The target is a carboxypeptidase regulatory-like domain-containing protein from Planctomycetaceae, possibly a single domain of it. The site spans the face of several strands, a long loop rich in glutamate, glycine and proline, and a short helical stretch just beyond. The binder is an antibody Fv.

Target sequence: MNSVRQTSLSLFARISMICGLVAFTGCGGSGDPIPMLVPVTGMVEYLGKPLAGAAVSFSPQQAAETGSQRTSLGRTDENGVFTLMYNADYEGAIIGSHIVRISKLEGTDEEPGGEMLPSKYNAQSTLTETVSADGTNDFFFQLKK

Starting binder: VH: DVQLQESGPGLVKPSQSLSLTCTVTGYSNIEFLFLNWIRQFPGNKLEWMGYINEFEKTYYNPSLKSRISITRDTSKNQFFLQLNSVTTEDTATYYCAIIFDSLPYWGQGTLVTVSA VL: DIVLTQSPTIMSVSPGEKVTLTCSASSSVSNNYLYWYQQKPGSSPKVWIYSASKLASGVPARFSGSGSGTSYSLTISSMEAEDAASYFCLQTSKAPYTFGGGTKLELK

Structure prediction before any mutation:
């Protein structure tokens, strides 16, 4: 067993888990190649107050080197802070320009109500942000009615 | 402009499954649309059936909970409705719709008749 | 479930008359999540009023919406032939989302 290929783990784990590139049966991760991802965090306020429990999506406007154009998603905590997940296993988002959508439903997780935020932040969003390979990707959204 | 179009068989036999597709055009990243399935019975009563959110969590009308499944395929810009174990009481016009806010995108509807 | 009651089921109105349609909720609904739909035979429902009082695009100014809590209304200041249709209220304040039974508005 000498050919090694890297698998789908967090950015730190990817560096330490890089498999050598070669032939063997059963080596590999999930089967889908994972693009270069960078961490993305941020905060959401609505009418001047932290907005808890909101869904935040960053949808790439161009595909990554792997062909992926997968949306990264996060949910704001009680302080309005979110961290994006590319999928269940990996944090971050594809580098480049994204359409950003922010949604918060009224009610509870069991009995959700209607959309709380204006459509200009979700279904009709024109929000864009750029995720950079070598910058801080920490975004602050101050939403108005 | 966003457009919604329902498709699927117009006739289903009792005890079988009803399967419908809603195709979305004019919108990217359909996972952020909160697409709802709604049906209208003979006699015009409207019933909300359910939706699927951006995290793939589903919310169903309790009246349908054991029989309904809503899924989507973002690569095809499609949402799917499956209703199991149908009876003649499931005869209705089925709509896919976005009902939150002022952007009222409803499909034209598709009549599904359940009969032997 | 929040039950929306619309009464009467059918209302006949002469041209030029003021029309008031009502929607009563079994428990409180936020204004932001109360809708009115218009539906003509053979067509899908169309949003007519959203957020209880805001007119959807293209809706004539003779229409208005009002109310809060458990009592909502749609008013037509002067009935026109093209206003003959069925009108439904919808709440999305709390799942399961529910429609009223509708009022069929007919021209007398």
């Amino acid at each position: 067993m000498n050919s090694v290929r890297q698998t789908s783990l967090s950015l730190f784990a990817r560096i330490s888990m890089i498999c050598g590139l070669v032939a063997f049966t059963g080596c590999g991760g999930s089967g889908d190649p994972i693009p270069m991802l960078v961490p993305v965090t941020g905060m959401v306020e609505y009418l001047g107050k932290p907005l808890a429990g909101a869904a935040v999506s960053f949808s790439p406007q161009q595909a990554a080197e792997t062909g992926s154009q997968r949306t990264s998603l996060g949910r704001t905590d009680e302080n309005g802070v979110f961290t994006l997940m590319y999928n269940a296993d990996y944090e971050g988002a594809i580098i480049g320009s994204h359409i950003v959508r922010i949604s918060k439903l009224e009610g509870t997780d069991e009995e959700p109500g209607g959309e709380m935020l204006p459509s200009k932040y979700n279904a009709q969003s024109t929000l864009t942000e750029t995720v950079s390979a070598d910058g801080t990707n920490d975004f602050f959204f101050q939403l108005k009615k | 402009d966003v457009q919604l179009q329902e498709s699927g068989p117009g006739l289903v036999k009792p005890s079988q499954s009803l399967s419908l597709t809603c195709t979305v055009t004019g919108y990217s990243n359909i996972e952020f649309l909160f697409l709802n399935w709604i049906r209208q019975f003979p006699g015009n009563k409207l019933e909300w059936m359910g939706y699927i959110n951006e995290f793939e969590k589903t919310y169903y009308n309790p009246s349908l909970k054991s029989r309904i499944s809503i899924t989507r395929d973002t690569s095809k810009n499609q949402f799917f409705l499956q209703l199991n174990s149908v009876t003649t009481e499931d005869t209705a016009t089925y709509y896919c719709a976005i009902i939150f806010d002022s952007l009222p995108y409803w499909g034209q509807g598709t009549l599904v008749t359940v009969s032997a | 479930d929040i039950v929306l009651t619309q009464s009467p089921t059918i209302m006949s109105v002469s041209p030029g008359e003021k029309v008031t349609l009502t929607c009563s909720a079994s428990s409180s609904v936020s204004n932001n999540y109360l809708y009115w739909y218009q539906q003509k035979p053979g067509s899908s429902p169309k949003v007519w009023i959203y957020s209880a009082s805001k007119l959807a695009s293209g809706v004539p100014a003779r229409f208005s919406g009002s109310g809060s809590g458990t009592s909502y209304s749609l008013t037509i200041s002067s009935m026109e032939a093209e206003d003959a249709a069925s009108y439904f209220c919808l709440q999305t304040s709390k799942a399961p989302y529910t429609f009223g039974g509708g009022t069929k508005l007919e021209l007398k």

All structures and all verdicts on binding here are computed, not measured. Numbering runs sequentially along each chain, without an antibody numbering scheme. Binder residues are marked heavy-chain or light-chain, and their contact partners belong to the target. Each design is compared with the parent, the best design up to that point.

## Design 1: heavy-chain F100Q, light-chain Y33L/A95V

Heavy-chain F100, in CDR-H3, lies against target L105, G114 and E115. Light-chain Y33, in CDR-L1, touches G114 and hydrogen-bonds to E106 and the E115 backbone. Light-chain A95, in CDR-L3, touches E111 and makes a backbone-to-backbone hydrogen bond with P112.

The variant is predicted to bind more tightly than the parent, and all three changes carry forward. Heavy-chain Q100 keeps E115 and adds a hydrogen bond to N122. Light-chain L33 touches E106 and G114 without hydrogen bonds, and light-chain V95 preserves the alanine's contacts. Heavy-chain F55 loses R75, and light-chain K94 loses its salt bridge to E111. An amide may suit this polar patch better than a phenyl ring, but no change is tested alone.

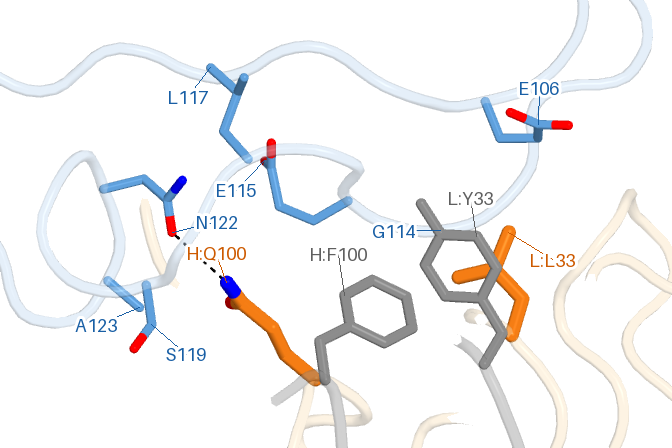
Light-chain Y33L and heavy-chain F100Q near target E106, G114, E115 and N122, with old side chains gray, new ones orange and target residues blue. Throughout, dashed lines are the polar contacts of just the one model drawn; the text follows the consensus of the predictions, so the two can differ.

## Design 2: heavy-chain F55I/Y59I/L103G

In CDR-H2, heavy-chain F55 rests on target A55 and L73, while heavy-chain Y59 covers P112 and hydrogen-bonds to the D109 backbone. Heavy-chain L103, in CDR-H3, meets Q124.

Predicted binding after these changes is far worse than the parent's. No reliable pose emerges, so new contacts cannot be read. Losing two rings, a hydroxyl and a whole side chain plausibly removes too much contact surface.

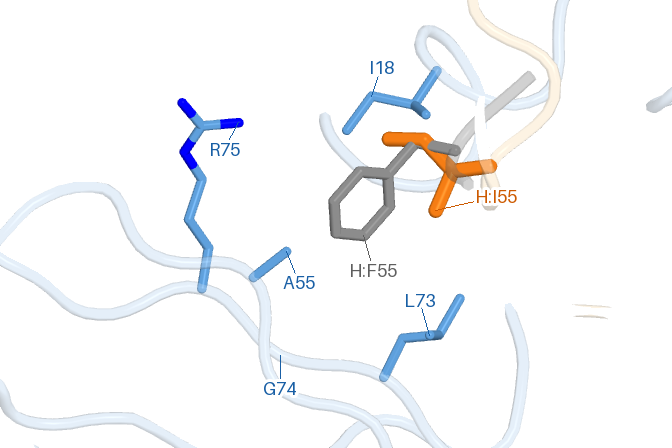
Heavy-chain F55I near target A55, L73 and R75, with the variant laid onto the parent's pose.

## Design 3: light-chain Y97R

Light-chain Y97, in CDR-L3, sits against target G113. Set against the parent, the variant is expected to bind far more weakly.

The binder adopts a different pose, where the arginine forms a salt bridge with E111 and a hydrogen bond to the E110 backbone. Glycine leaves its backbone exposed for a flat ring to cover, and the new charge pair apparently cannot replace that fit.

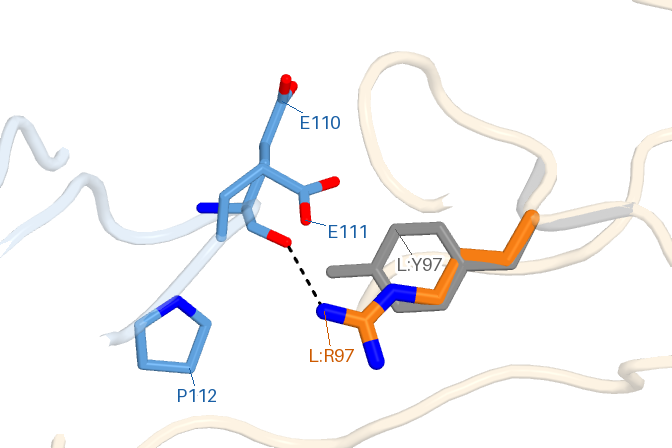
Light-chain Y97R near target E110, E111 and P112, with the parent laid onto the new pose.

## Design 4: heavy-chain Y27F, light-chain T92H/V95P

Heavy-chain Y27, in CDR-H1, touches target A123 and hydrogen-bonds to its backbone. In CDR-L3, light-chain T92 and V95 pair backbone to backbone with G114 and P112, and the valine also touches E111.

For this variant, computed binding is far weaker than the parent's, and its placement is uncertain. Phenylalanine lacks tyrosine's hydroxyl, and proline lacks a backbone NH and restricts the loop. Either could break a hydrogen bond, though the bulkier histidine may also contribute.

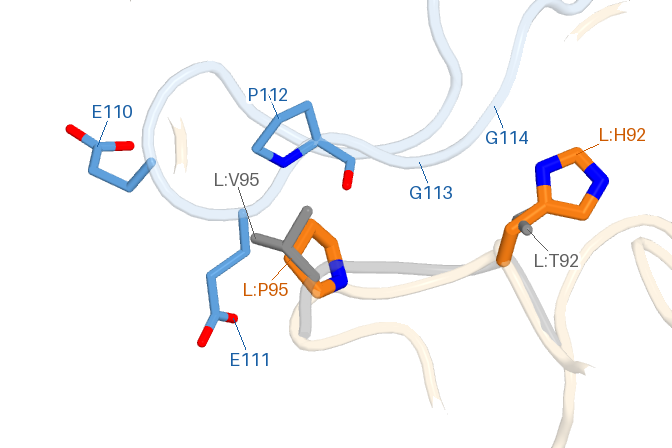
Light-chain V95P/T92H near target E111 to G114, with the variant laid onto the parent's pose.

## Design 5: light-chain L33R/K94I/Y97W

Light-chain L33 touches target E106 and G114, light-chain K94 only grazes E111 to G113, and light-chain Y97 covers G113.

The modelled complex is far weaker than the parent's, with no dependable binding geometry. Arginine and tryptophan both add bulk where the binder approaches the loop's glycines, so crowding is one possible cause.

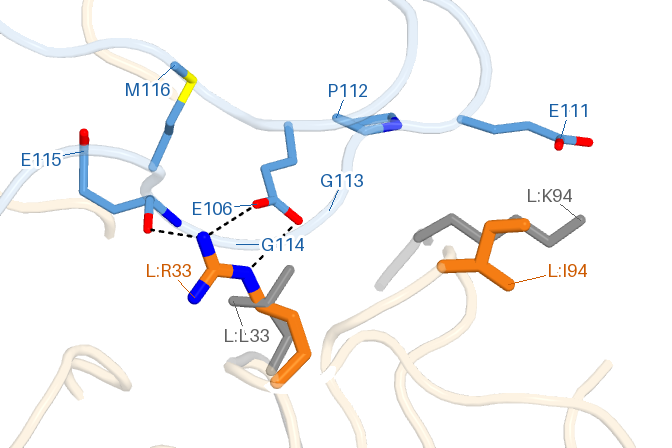
Light-chain L33R/K94I beside target E106 and E111 to M116.

## Design 6: heavy-chain L103P

Heavy-chain L103 leans on target Q124. After the change, predicted binding is far worse than the parent's.

The variant finds no convincing pose. Proline both shortens the side chain's reach and constrains the backbone, so it may distort CDR-H3 as well as give up the Q124 contact.

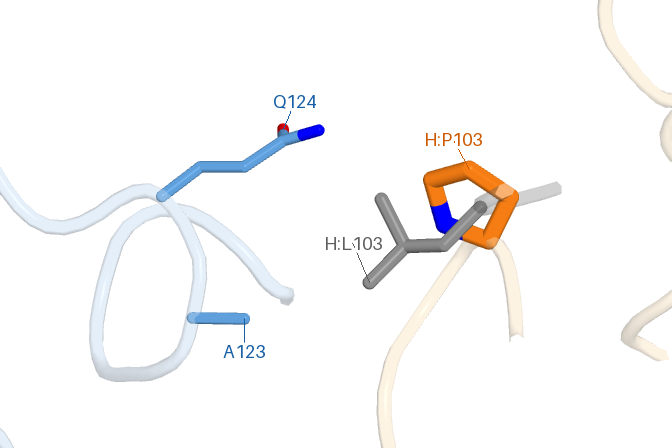
Heavy-chain L103P beside target A123 and Q124.

## Design 7: heavy-chain F34A

Heavy-chain F34, in CDR-H1, makes a hydrophobic contact with target L105. Compared with the parent, the variant is predicted to bind far more weakly.

The alanine has no lasting target contact, and the pose shifts. Heavy-chain N29 gains contact with R101 and heavy-chain D101 a hydrogen bond to S119, but heavy-chain Y27 and F32 lose their packing against A123 and S57. A methyl group is probably too small to support this part of the interface.

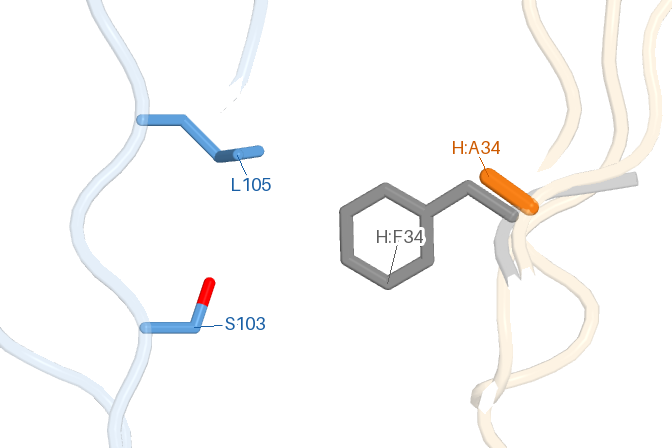
Heavy-chain F34A beside target S103 and L105.

## Design 8: heavy-chain S28D/E31D/F55Y

In CDR-H1, heavy-chain S28 and E31 just brush target R101 and T71, respectively. Heavy-chain F55 lies on A55 and L73.

This variant's computed binding is weaker than the parent's. Neither aspartate holds a contact, and the tyrosine keeps only L73. Heavy-chain Y27 and F32 again lose packing against A123 and S57. The cost may lie in this loosening of CDR-H1, which cannot be traced to one change.

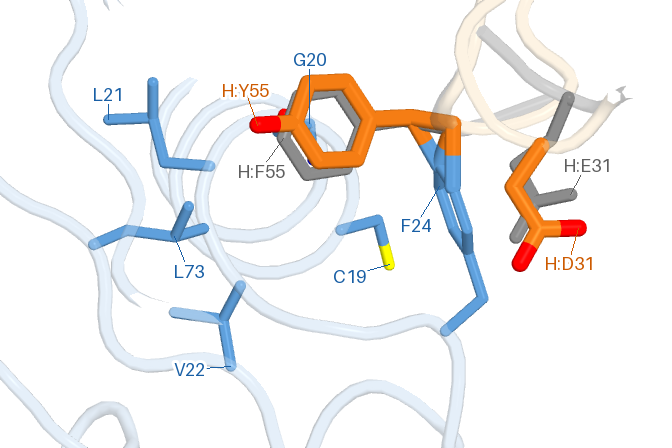
Heavy-chain F55Y/E31D with target C19 to V22, F24 and L73, the parent laid onto the new pose.

## Design 9: heavy-chain Y27Q/K57Y, light-chain S30R

Heavy-chain Y27 holds target A123 through packing and a hydrogen bond. Heavy-chain K57, in CDR-H2, hardly reaches D109, and light-chain S30, in CDR-L1, hydrogen-bonds to E106.

The variant is predicted to bind far less tightly than the parent, and no trustworthy pose results. Two hydrogen-bonding residues are replaced at once. Losing the ring at A123 may matter, and an arginine near E106 evidently does not rescue the combination.

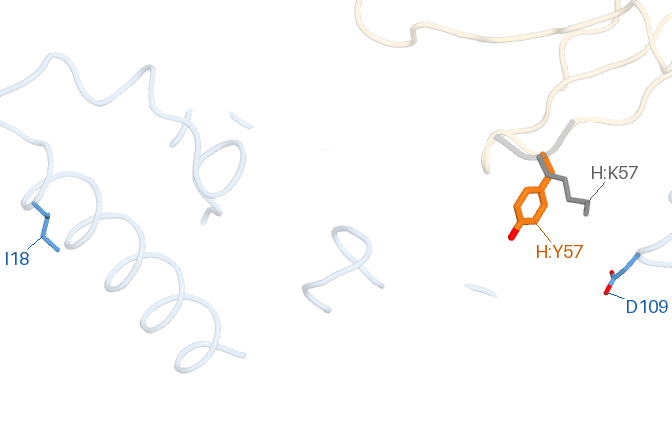
Heavy-chain K57Y with target I18 and D109.

## Design 10: heavy-chain Y27T/S28A, light-chain S93Y

Heavy-chain Y27 engages target A123, and heavy-chain S28 skims R101. Light-chain S93, in CDR-L3, has only faint contact with E106, P112 and G113.

With these changes, expected binding is far worse than the parent's. The new tyrosine reaches E106, but neither new heavy-chain residue keeps a stable contact, and heavy-chain F32 loses S57. Threonine has a hydroxyl but is probably too short to stand in for tyrosine.

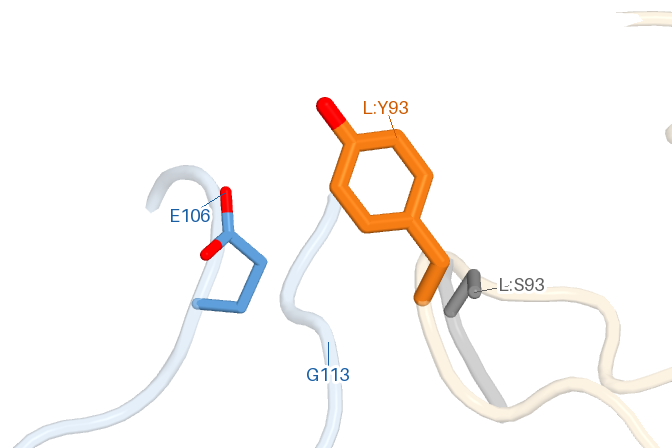
Light-chain S93Y beside target E106 and G113.

## Design 11: heavy-chain E31L/Y51R/F55W

Heavy-chain E31 grazes target T71. In CDR-H2, heavy-chain Y51 lightly touches L105, P112 and G113, and heavy-chain F55 sits on A55 and L73.

Against the parent, the variant is predicted to bind far more weakly, and it cannot be placed with confidence. A charge beside nonpolar L105 and P112, or a larger ring against the strands, could be responsible.

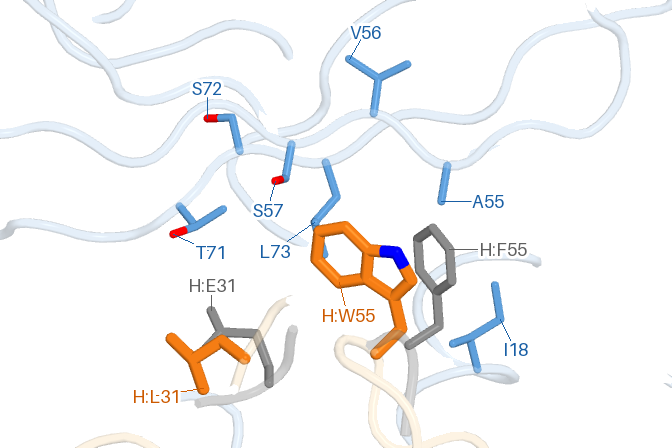
Heavy-chain F55W/E31L near target A55, S57, T71 and L73, with the variant laid onto the parent's pose.

## Design 12: heavy-chain F34I/N53Y, light-chain Y97F

Heavy-chain F34 touches target L105, heavy-chain N53 in CDR-H2 has no consistent partner, and light-chain Y97 covers G113.

Modelled binding of this variant is stronger than the parent's, so it becomes the new parent. Heavy-chain Y53 hydrogen-bonds to S103 and takes over L105, while heavy-chain I34 now meets E115. Light-chain F97 still covers G113 without a hydroxyl. Heavy-chain D101 gains a hydrogen bond to S119, and light-chain K94 regains its E111 salt bridge.

Unlike the earlier alanine, isoleucine retains hydrophobic bulk, and here another residue covers L105. That division of work may explain the gain, although the changes are not separated.

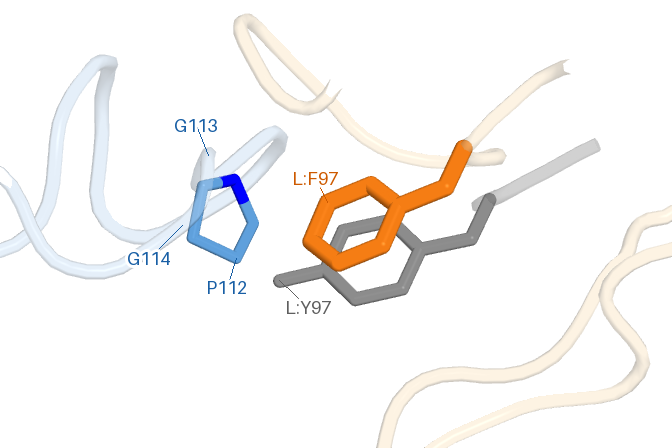
Light-chain Y97F beside target P112, G113 and G114.

## Design 13: heavy-chain E54Q

Heavy-chain E54, in CDR-H2, makes marginal contact with target A55 and S103. The E54Q variant is predicted to bind more tightly than the parent and is carried forward.

The glutamine's contacts are just as marginal, so they do not explain the gain. Removing a negative charge may lower the cost of shedding water, or ease repulsion from this acidic site.

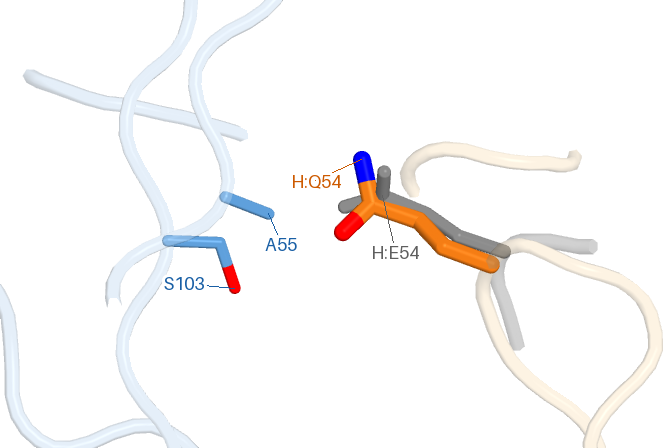
Heavy-chain E54Q beside target A55 and S103.

## Design 14: heavy-chain N29A

Heavy-chain N29, in CDR-H1, only brushes target R101. Predicted binding after N29A is about on par with the parent's, and the parent stays.

Alanine brushes R101 too, which suggests that the asparagine's amide contributes little here.

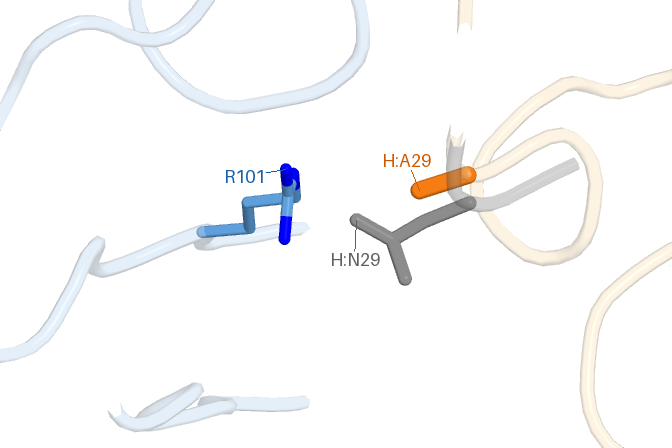
Heavy-chain N29A beside target R101.

## Design 15: heavy-chain L103K

In the current parent, heavy-chain L103 lies against both target S119 and Q124. Relative to that parent, the variant is expected to bind far more weakly.

Lysine retains only Q124, and light-chain L33 loses G114. New hydrogen bonds from heavy-chain Y27 to R101 and heavy-chain Y105 to Q124 do not compensate, nor does heavy-chain I34 reaching L105. Together with the proline result, this suggests a need for leucine's branched, uncharged shape.

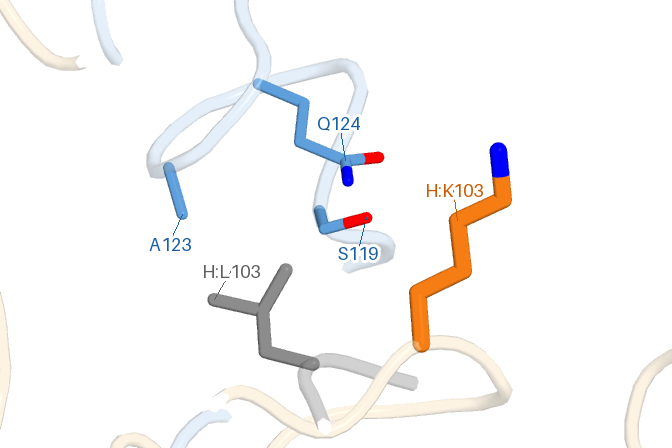
Heavy-chain L103K beside target S119, A123 and Q124.

## Design 16: heavy-chain Y27L

Heavy-chain Y27 rests against target A123 and hydrogen-bonds to its backbone. With leucine there, computed binding is far weaker than the parent's.

The leucine scarcely reaches A123, and the pose shifts, bringing heavy-chain I34 against G114. This isolates a position previously changed only in combinations. The leucine, phenylalanine, glutamine and threonine results all fit a need for both the ring's reach and the hydroxyl at its tip.

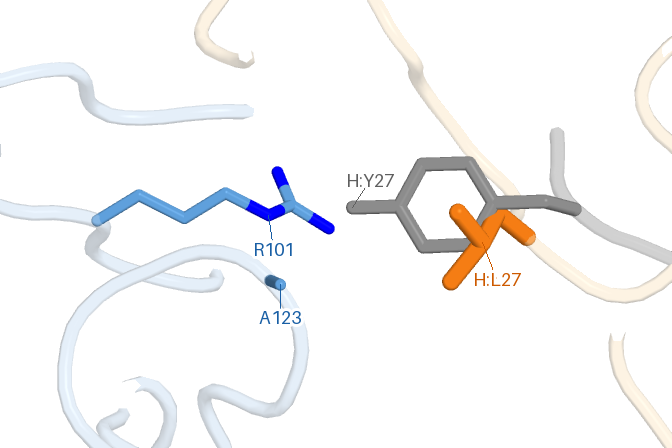
Heavy-chain Y27L beside target R101 and A123.

## Design 17: heavy-chain Y105F, light-chain S30P/K94R

Heavy-chain Y105, in CDR-H3, skims target Q124. Light-chain S30 hydrogen-bonds to E106, and light-chain K94 has only slight contact with E111 to G113.

The variant is predicted to bind about as tightly as the parent, which is retained. The phenylalanine and arginine remain peripheral, the proline gives up the E106 hydrogen bond, and light-chain L33 loses G114. These edge contacts seem dispensable, unless gains and losses cancel.

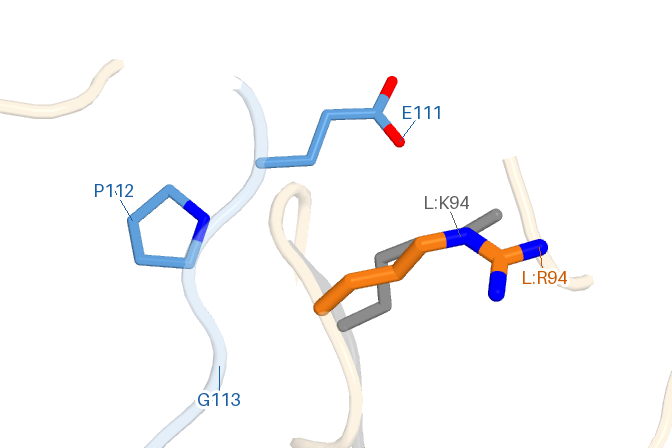
Light-chain K94R beside target E111, P112 and G113.

## What the predictions favor

The best design is design 13, with heavy-chain F34I/N53Y/E54Q/F100Q and light-chain Y33L/A95V/Y97F. It is predicted to bind far better than the starting binder, and its interface is modelled with confidence.

Final binder: VH: DVQLQESGPGLVKPSQSLSLTCTVTGYSNIEFLILNWIRQFPGNKLEWMGYIYQFEKTYYNPSLKSRISITRDTSKNQFFLQLNSVTTEDTATYYCAIIQDSLPYWGQGTLVTVSA VL: DIVLTQSPTIMSVSPGEKVTLTCSASSSVSNNLLYWYQQKPGSSPKVWIYSASKLASGVPARFSGSGSGTSYSLTISSMEAEDAASYFCLQTSKVPFTFGGGTKLELK

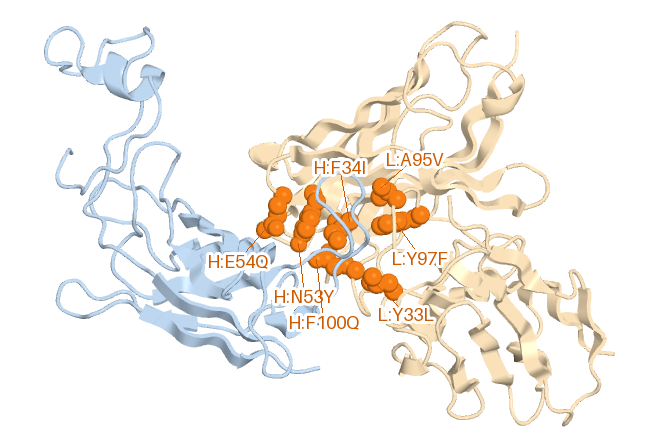
The whole final complex, with the target pale blue, the binder pale orange and side chains that differ from the start as orange spheres.

Along the target's long loop, the predictions favor close backbone pairing and uncharged cover. Light-chain T92 and V95 pair with G114 and P112, light-chain N32 hydrogen-bonds to the M116 backbone, and light-chain L33 lies on E106 and G114. Six-membered rings cover G113 (light-chain F97 or Y97) and P112 (heavy-chain Y59), and heavy-chain I34 supplies hydrophobic bulk at E115.

On the strands, the favored design uses aromatics: heavy-chain F32 on S57 and R101, heavy-chain F55 on L73, and heavy-chain Y53 on S103 and L105, with neutral heavy-chain Q54 alongside. Beyond the loop, it offers polar partners, heavy-chain D101 for S119 and heavy-chain Q100 for N122. Single changes support tyrosine at heavy-chain 27, facing A123, and leucine at heavy-chain 103, facing S119 and Q124.

Heavy-chain 29 appears tolerant, as do heavy-chain 105 and light-chain 30 and 94 in the one neutral combination. The predictions argue against replacing heavy-chain Y27, shrinking heavy-chain 34 to alanine, or putting proline or lysine at heavy-chain 103. They also disfavor trading the light-chain ring over G113 for arginine, however inviting the nearby glutamates look.